Shaping a minibinder against a Vibrio NAD(P)H-binding protein

A lysine on a strand of the target offered a binder three things at once: a backbone to pair with, a long aliphatic stem to lean on, and a positively charged tip. The target was an NAD(P)H-binding protein from Vibrio, possibly a single domain of it, and the binder was a 94-residue miniprotein.

Target sequence: MEILVLGATGNTGSEVVRQLKQVGASFGVMARNLDAATKLDLNPDQVRVSNYDDVDTMIEAMKGIKKIYVAMPAHPNNQQWMKNTVAAAKAAGVELIVKLSGMGAKLTRGQKLFARML

Starting binder: SPKEDIETFVDAMLAVAGPGPLKIIVAIPLVIDPSVFEEVHIIIHNNEVSIKVKVPKDFKNTKQVKDYVEFVKKLAKEKGVPIEVIEIESGEVS

Computed backbone of the complex, before any changes:
């Protein structure tokens, strides 16, 4: 499992998950608890439990991950979460982060999300 | 402003990432109407920042797309950030 989705239960994140399922990708989601598996109709083994305020939990959740898609809203208060994400990704050996800015965007369903993962 | 928020965000990500192989793409979709997408990718890699503007071929000559591309080019020039404009097929991955 080399793809991890952050913010997977939000509007944008659930569409990323839907598209990853549609193409048959091997992926996980980062969440605070396993309820995300039920919400997104995923196998519990696809959920990496983590606390976004705790970089060490994020490093552990990112083991083996190569690509991260961040679907959290763009908001000034989310900057610390992104700093933590970048720090954890660097430490875990992640190769790519794709961050979708929520600024001005309402048409995530029509976007080519897999192109951003390249 | 949304511009200031993105610049501050990019500077923070650059500082945390620093040199190294980790690549960060900040994807900024702009929807002019339900059928028109533009994407601005701010690419952070190995202490460098660059911009790619992805323009749908079918809409590249519209006034709205042209005006936005020129705005992003002017902003990139003012910030000393290299920029590339890339034409893509509408609604497809390339």

All structures and effects on binding here were computed rather than measured, each outcome reflecting how a predicted interface was rated.

That lysine was target Lys99. The binder's first strand ran alongside it, with Lys23, Ile25 and Ala27 making backbone hydrogen bonds to target Glu95, Ile97, Lys99 and Ser101. The binder's first helix covered the target helix bearing Gln79, Met82, Lys83 and Val86. Each trial altered the best design so far, the incumbent, and was compared with it.

Trial 1, Ser35Thr, left predicted binding about the same. Neither residue at this binder loop position had a lasting contact with the target, so the added methyl group presumably had nothing to engage. The starting design remained the incumbent.

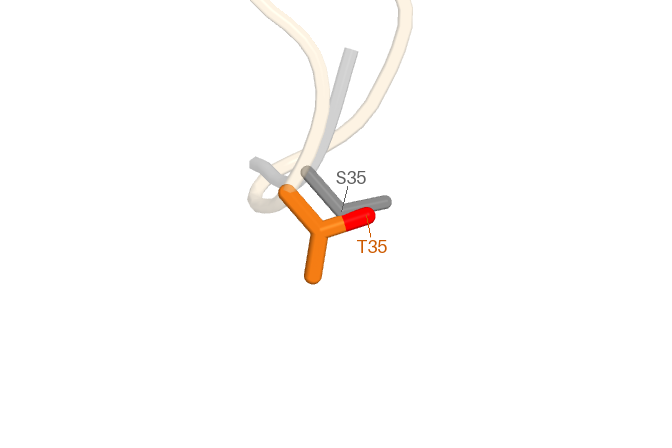
Ser35Thr, with the old binder laid onto the new pose, the old side chain gray and the new orange; target residues, blue in close-ups, are too distant to appear. Only one of the repeated predictions is pictured each time, with dashes for its possible hydrogen bonds; the description keeps to bonds found in a majority of the models.

Trial 2, Ala17Glu/Leu22Glu/Pro29Tyr, was predicted to bind far worse. Binder Leu22 had nestled among target Lys90, Val94, Glu95, Leu96 and Ile97, binder Ala17 had made a backbone hydrogen bond to target Lys90, and binder Pro29 had rested on target Leu100. The variant could not be placed reliably. A carboxylate in the leucine's largely nonpolar surroundings was a plausible cause, but no mutation was isolated.

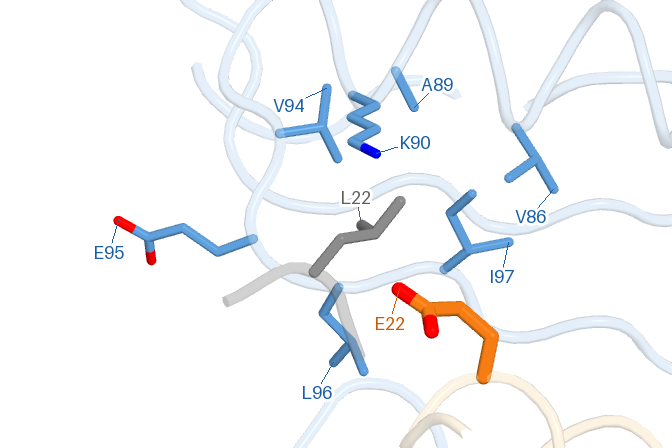
Leu22Glu, with the variant laid onto the earlier pose, near target Lys90, Val94, Glu95 and Ile97.

In trial 3, Ile6Leu was predicted to be tolerated, with no gain, and was not kept. This position on the binder's first helix lost its contact with target Met103, while the pose shifted and binder Thr8 gained a backbone hydrogen bond to target Gln79. Loss and gain may have offset each other.

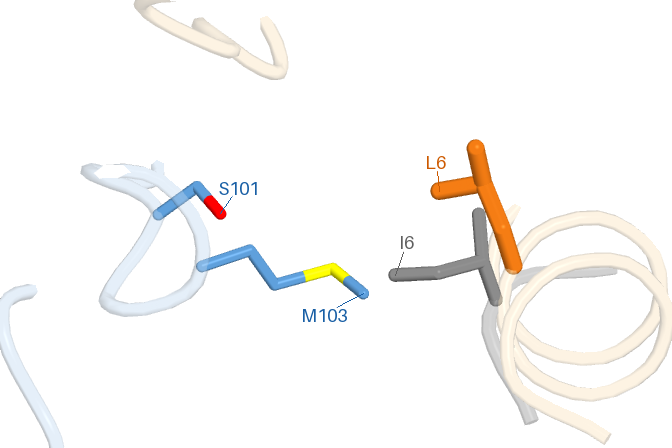
Ile6Leu beside target Ser101 and Met103.

Val26Gln, in trial 4, was expected to reduce affinity sharply. The valine, on the binder's first strand, had only grazed target Lys99; glutamine lay against it and hydrogen-bonded to target Ser101 in a shifted pose. These added contacts did not explain the outcome. Perhaps the strand needed valine, whose nonpolar, beta-branched side chain favors an extended backbone.

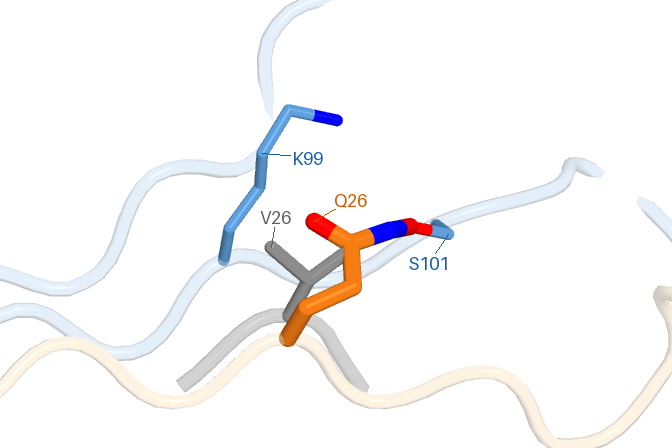
Val26Gln with target Lys99 and Ser101.

Trial 5, Ile24Val/Glu78Lys/Gly91Asp, was superior by the score, and all three mutations passed into the new incumbent. Shortening binder strand residue 24 preserved its contact with target Ile97 but gave up target Val86. The pose shifted: binder Asp5 gained a hydrogen bond to target Ser101 and binder Thr8 met target Gln79, while binder Met13 left target Met82 and Lys83. Binder positions 78, in the second helix, and 91, in a loop, had no persistent target contact before or after. The smaller valine may have let the first helix settle differently, although credit could not be assigned to it alone.

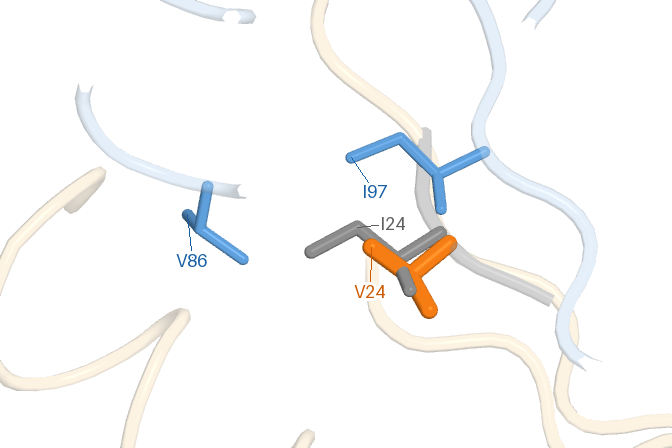
Ile24Val with target Val86 and Ile97.

With Leu22Tyr/Lys23Arg/Phe37Arg, trial 6 was expected to give a much weaker binder. Binder Leu22 had touched target Ala89, Lys90, Val94, Glu95 and Ile97, whereas tyrosine retained only Glu95. Binder Arg23 kept the backbone pairing but lost target Leu96, and binder position 37 had no stable partner in either form. The salt bridge from binder Glu39 to target Arg116 also disappeared. A poor fit of the bulky aromatic ring was one likely contributor.

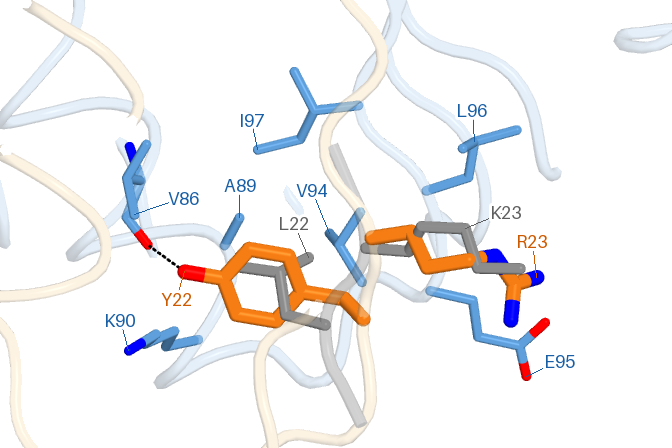
Leu22Tyr and Lys23Arg near target Lys90, Val94, Glu95, Leu96 and Ile97.

Trial 7 introduced Ile28Asn, which was predicted to be severely damaging. This binder strand residue went from brushing target Ser101 to making a backbone hydrogen bond with it, but the pose moved, separating binder Asp5 from that serine and binder Thr8 from target Met82. As at position 26, a new hydrogen bond apparently could not make up for losing a branched, nonpolar strand residue.

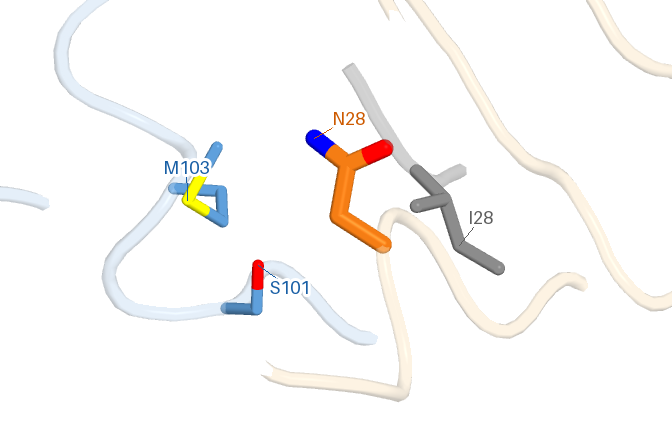
Ile28Asn next to target Ser101 and Met103.

The Ala27Ser variant of trial 8 was predicted to bind much worse. Its backbone still paired with target Lys99 and Ser101, though binder Phe9 lost target Val86 and binder Leu22 lost target Ala89. Such modest changes hardly accounted for so large an effect. One possibility was that the hydroxyl had to shed water without finding a replacement partner.

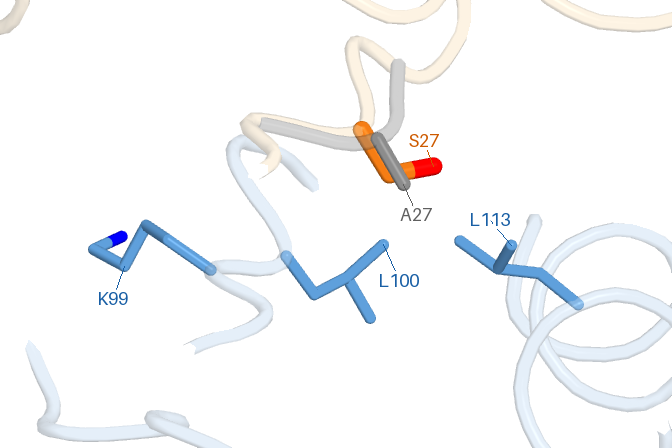
Ala27Ser among target Lys99, Leu100 and Leu113.

Trial 9, Asp5Leu/Leu22Ile/Val26Glu, was far inferior by the score. No dependable pose emerged, so the new contacts were unknown. Leucine could not supply the side-chain hydrogen bonding available to binder Asp5 near target Ser101, isoleucine reshaped the well-surrounded binder position 22, and glutamate replaced a valine that lay against target Lys99. Any of these could have contributed, and offering the lysine an opposite charge did not rescue the combination.

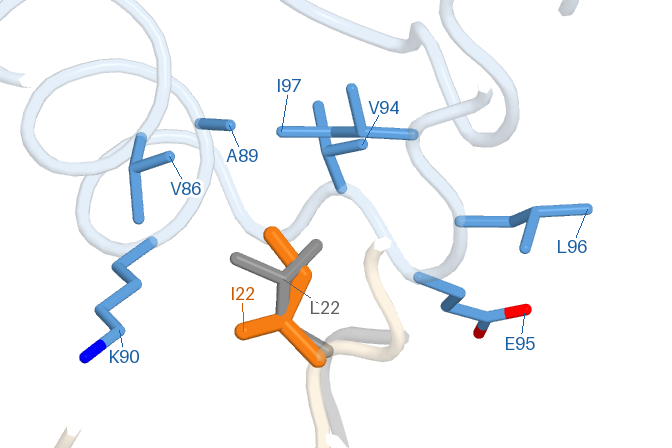
Leu22Ile with target Ala89, Lys90, Val94, Glu95 and Ile97.

In trial 10, Ala17Val was expected to reduce affinity greatly. This binder loop residue kept its backbone hydrogen bond to target Lys90 and now reached target Val86. The pose shifted, bringing binder Met13 onto target Met82 but pulling binder Thr8 off it and binder Asp5 off target Ser101. Extra bulk just beyond the binder's helix may have levered its other end out of position.

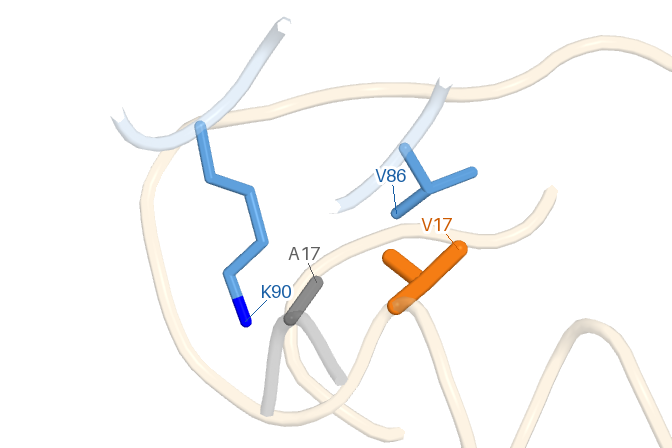
Ala17Val beside target Val86 and Lys90.

Trial 11 combined Thr8Met/Met13Ile/Glu39Gln and was predicted to bind worse. On the binder's helix, residue 8 gained a backbone hydrogen bond to target Gln79 but left target Met82, and residue 13 traded target Val86 for Met82. On the second strand, neutral binder Gln39 gave up the salt bridge to target Arg116 and only skimmed target Met117. Binder Asp5 again lost target Ser101. The effects of helix repacking and lost charge could not be separated.

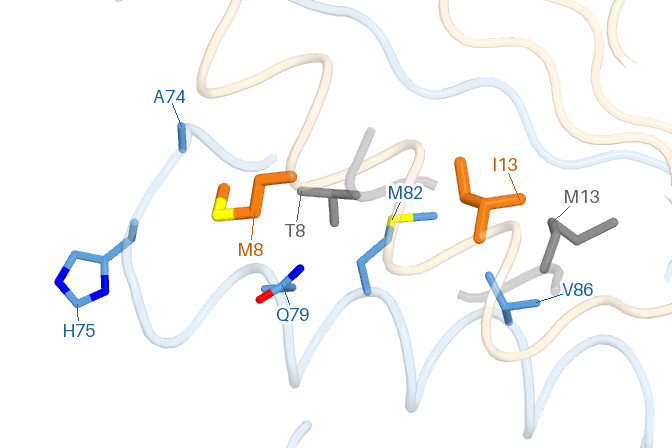
Thr8Met and Met13Ile near target Gln79, Met82 and Val86.

Ala17Leu, in trial 12, was predicted to be highly damaging. Like valine, leucine reached target Val86 and the pose moved, but here the backbone hydrogen bond to target Lys90 vanished too. Binder Phe9 and Ala12 both lost target Val86. Together, the two substitutions suggested that a larger residue here disturbed the seating of the binder's helix.

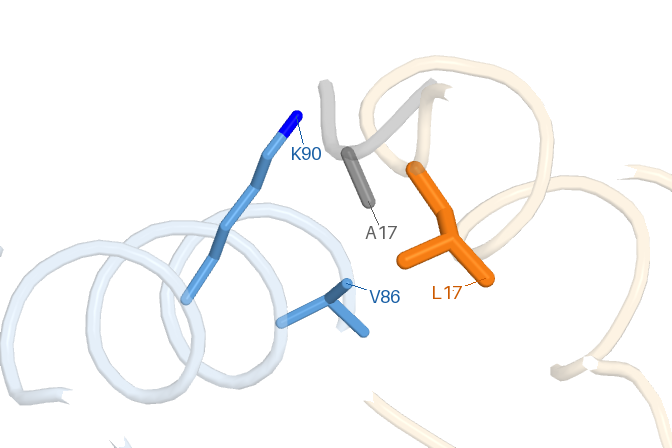
Ala17Leu beside target Val86 and Lys90.

Trial 13, Pro29Arg, yielded what was expected to be a far weaker binder. The proline on the binder's first strand had leaned on target Leu100; arginine instead brought a positive charge close to target Arg116. Repulsion probably contributed, as may the loss of proline's rigidity. In the altered pose, binder Asp5 and Thr8 lost target Ser101 and Gln79, respectively.

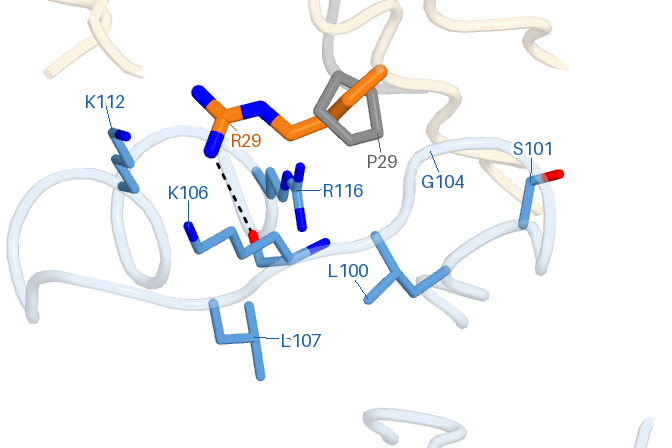
Pro29Arg with target Leu100, Lys106, Lys112 and Arg116.

Phe9Val made little difference to predicted binding in trial 14 and was not adopted. The ring on the binder's helix had spanned target Met82, Val86 and Lys99, while valine reached only Met82. The salt bridge between binder Glu39 and target Arg116 also lapsed. A smaller nonpolar residue seemed sufficient, despite how central the ring had looked.

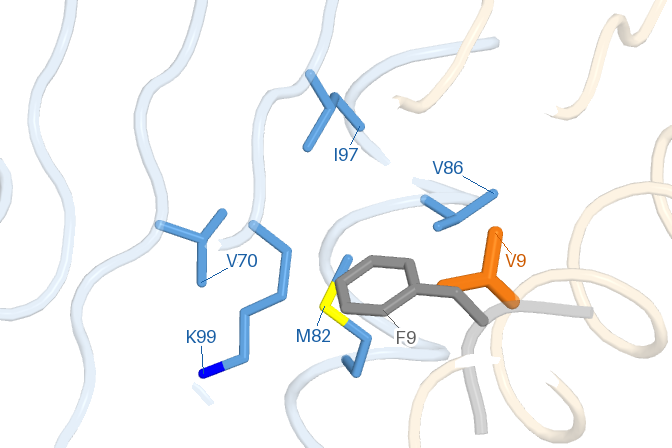
Phe9Val among target Met82, Val86, Ile97 and Lys99.

In trial 15, Glu39Tyr was inferior by the score. The binder's glutamate had paired with target Arg116, and tyrosine found no lasting partner. Losing the negative charge fitted both this result and trial 11. However, the bridge had lapsed without penalty in trial 14, so broader attraction to this basic region may have mattered more than the particular pair.

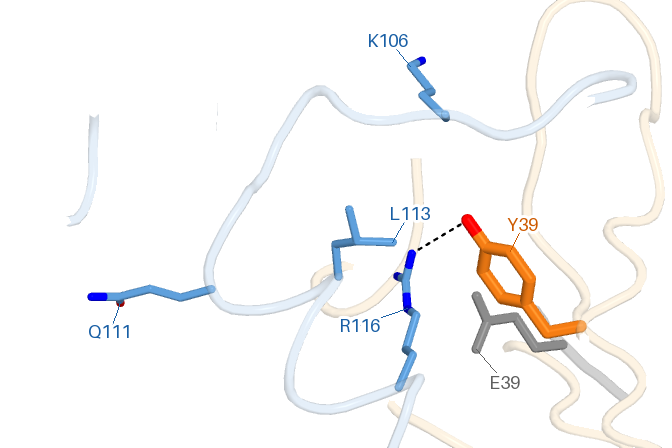
Glu39Tyr near target Lys106, Gln111, Leu113 and Arg116.

Trial 16, Glu38Leu, was expected to enhance affinity and became the incumbent. Neither residue at this position on the binder's second strand consistently touched the target. Elsewhere, packing was lost between binder Asp5 and target Ser101 and between binder Leu22 and target Ala89. The contacts did not explain the gain; leucine might have steadied the binder's own sheet.

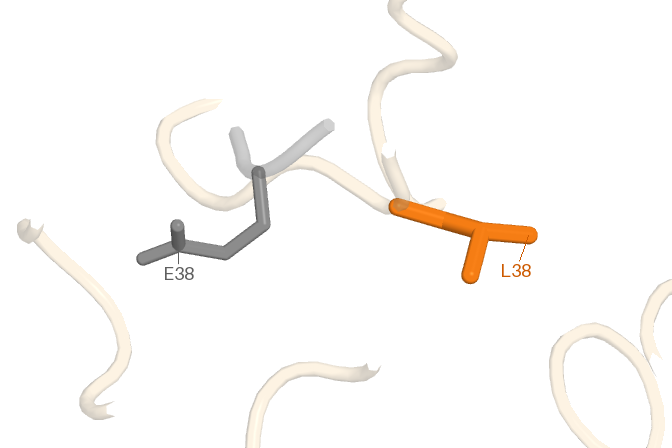
Glu38Leu, with the old binder laid onto the new pose and no target residue near enough to draw.

The best design overall carried Ile24Val/Glu38Leu/Glu78Lys/Gly91Asp. It was predicted to bind far better than the starting design, with a confidently modelled interface.

Final binder: SPKEDIETFVDAMLAVAGPGPLKVIVAIPLVIDPSVFLEVHIIIHNNEVSIKVKVPKDFKNTKQVKDYVEFVKKLAKKKGVPIEVIEIESDEVS

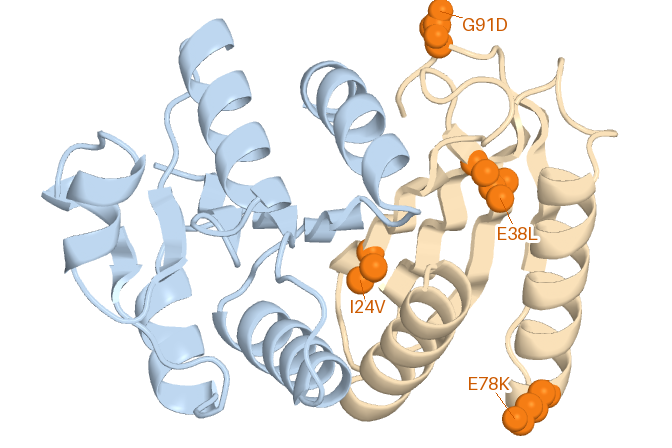
The whole final complex, with the target pale blue, the binder pale orange and side chains that differ from the start as orange spheres.

The predictions favored a binder that paired a strand with the target's strand and laid a helix over the neighboring target helix. Binder Lys23, Ile25 and Ala27 supplied the backbone pairing, Leu22 fitted between target Lys90, Val94 and Ile97, and binder Val24 rested on target Ile97. Binder Thr8, Phe9, Ala12, Met13 and Val16 formed a mostly nonpolar face over the target helix, with valine tolerated at position 9. Binder Asp5 ended up in a salt bridge with target Lys99 and a hydrogen bond with target Ser101, the latter missing from several poorer variants.

On the binder, the predictions also favored alanine at 17 and 27, leucine at 22 and 38, branched nonpolar residues at 26 and 28, proline at 29 and an acid at 39, though the evidence at 5, 22 and 24 came from combined mutations. They disfavored added bulk at 17, polar replacements at 26 through 28 even when these brought new hydrogen bonds, and a positive charge at 29 near target Arg116.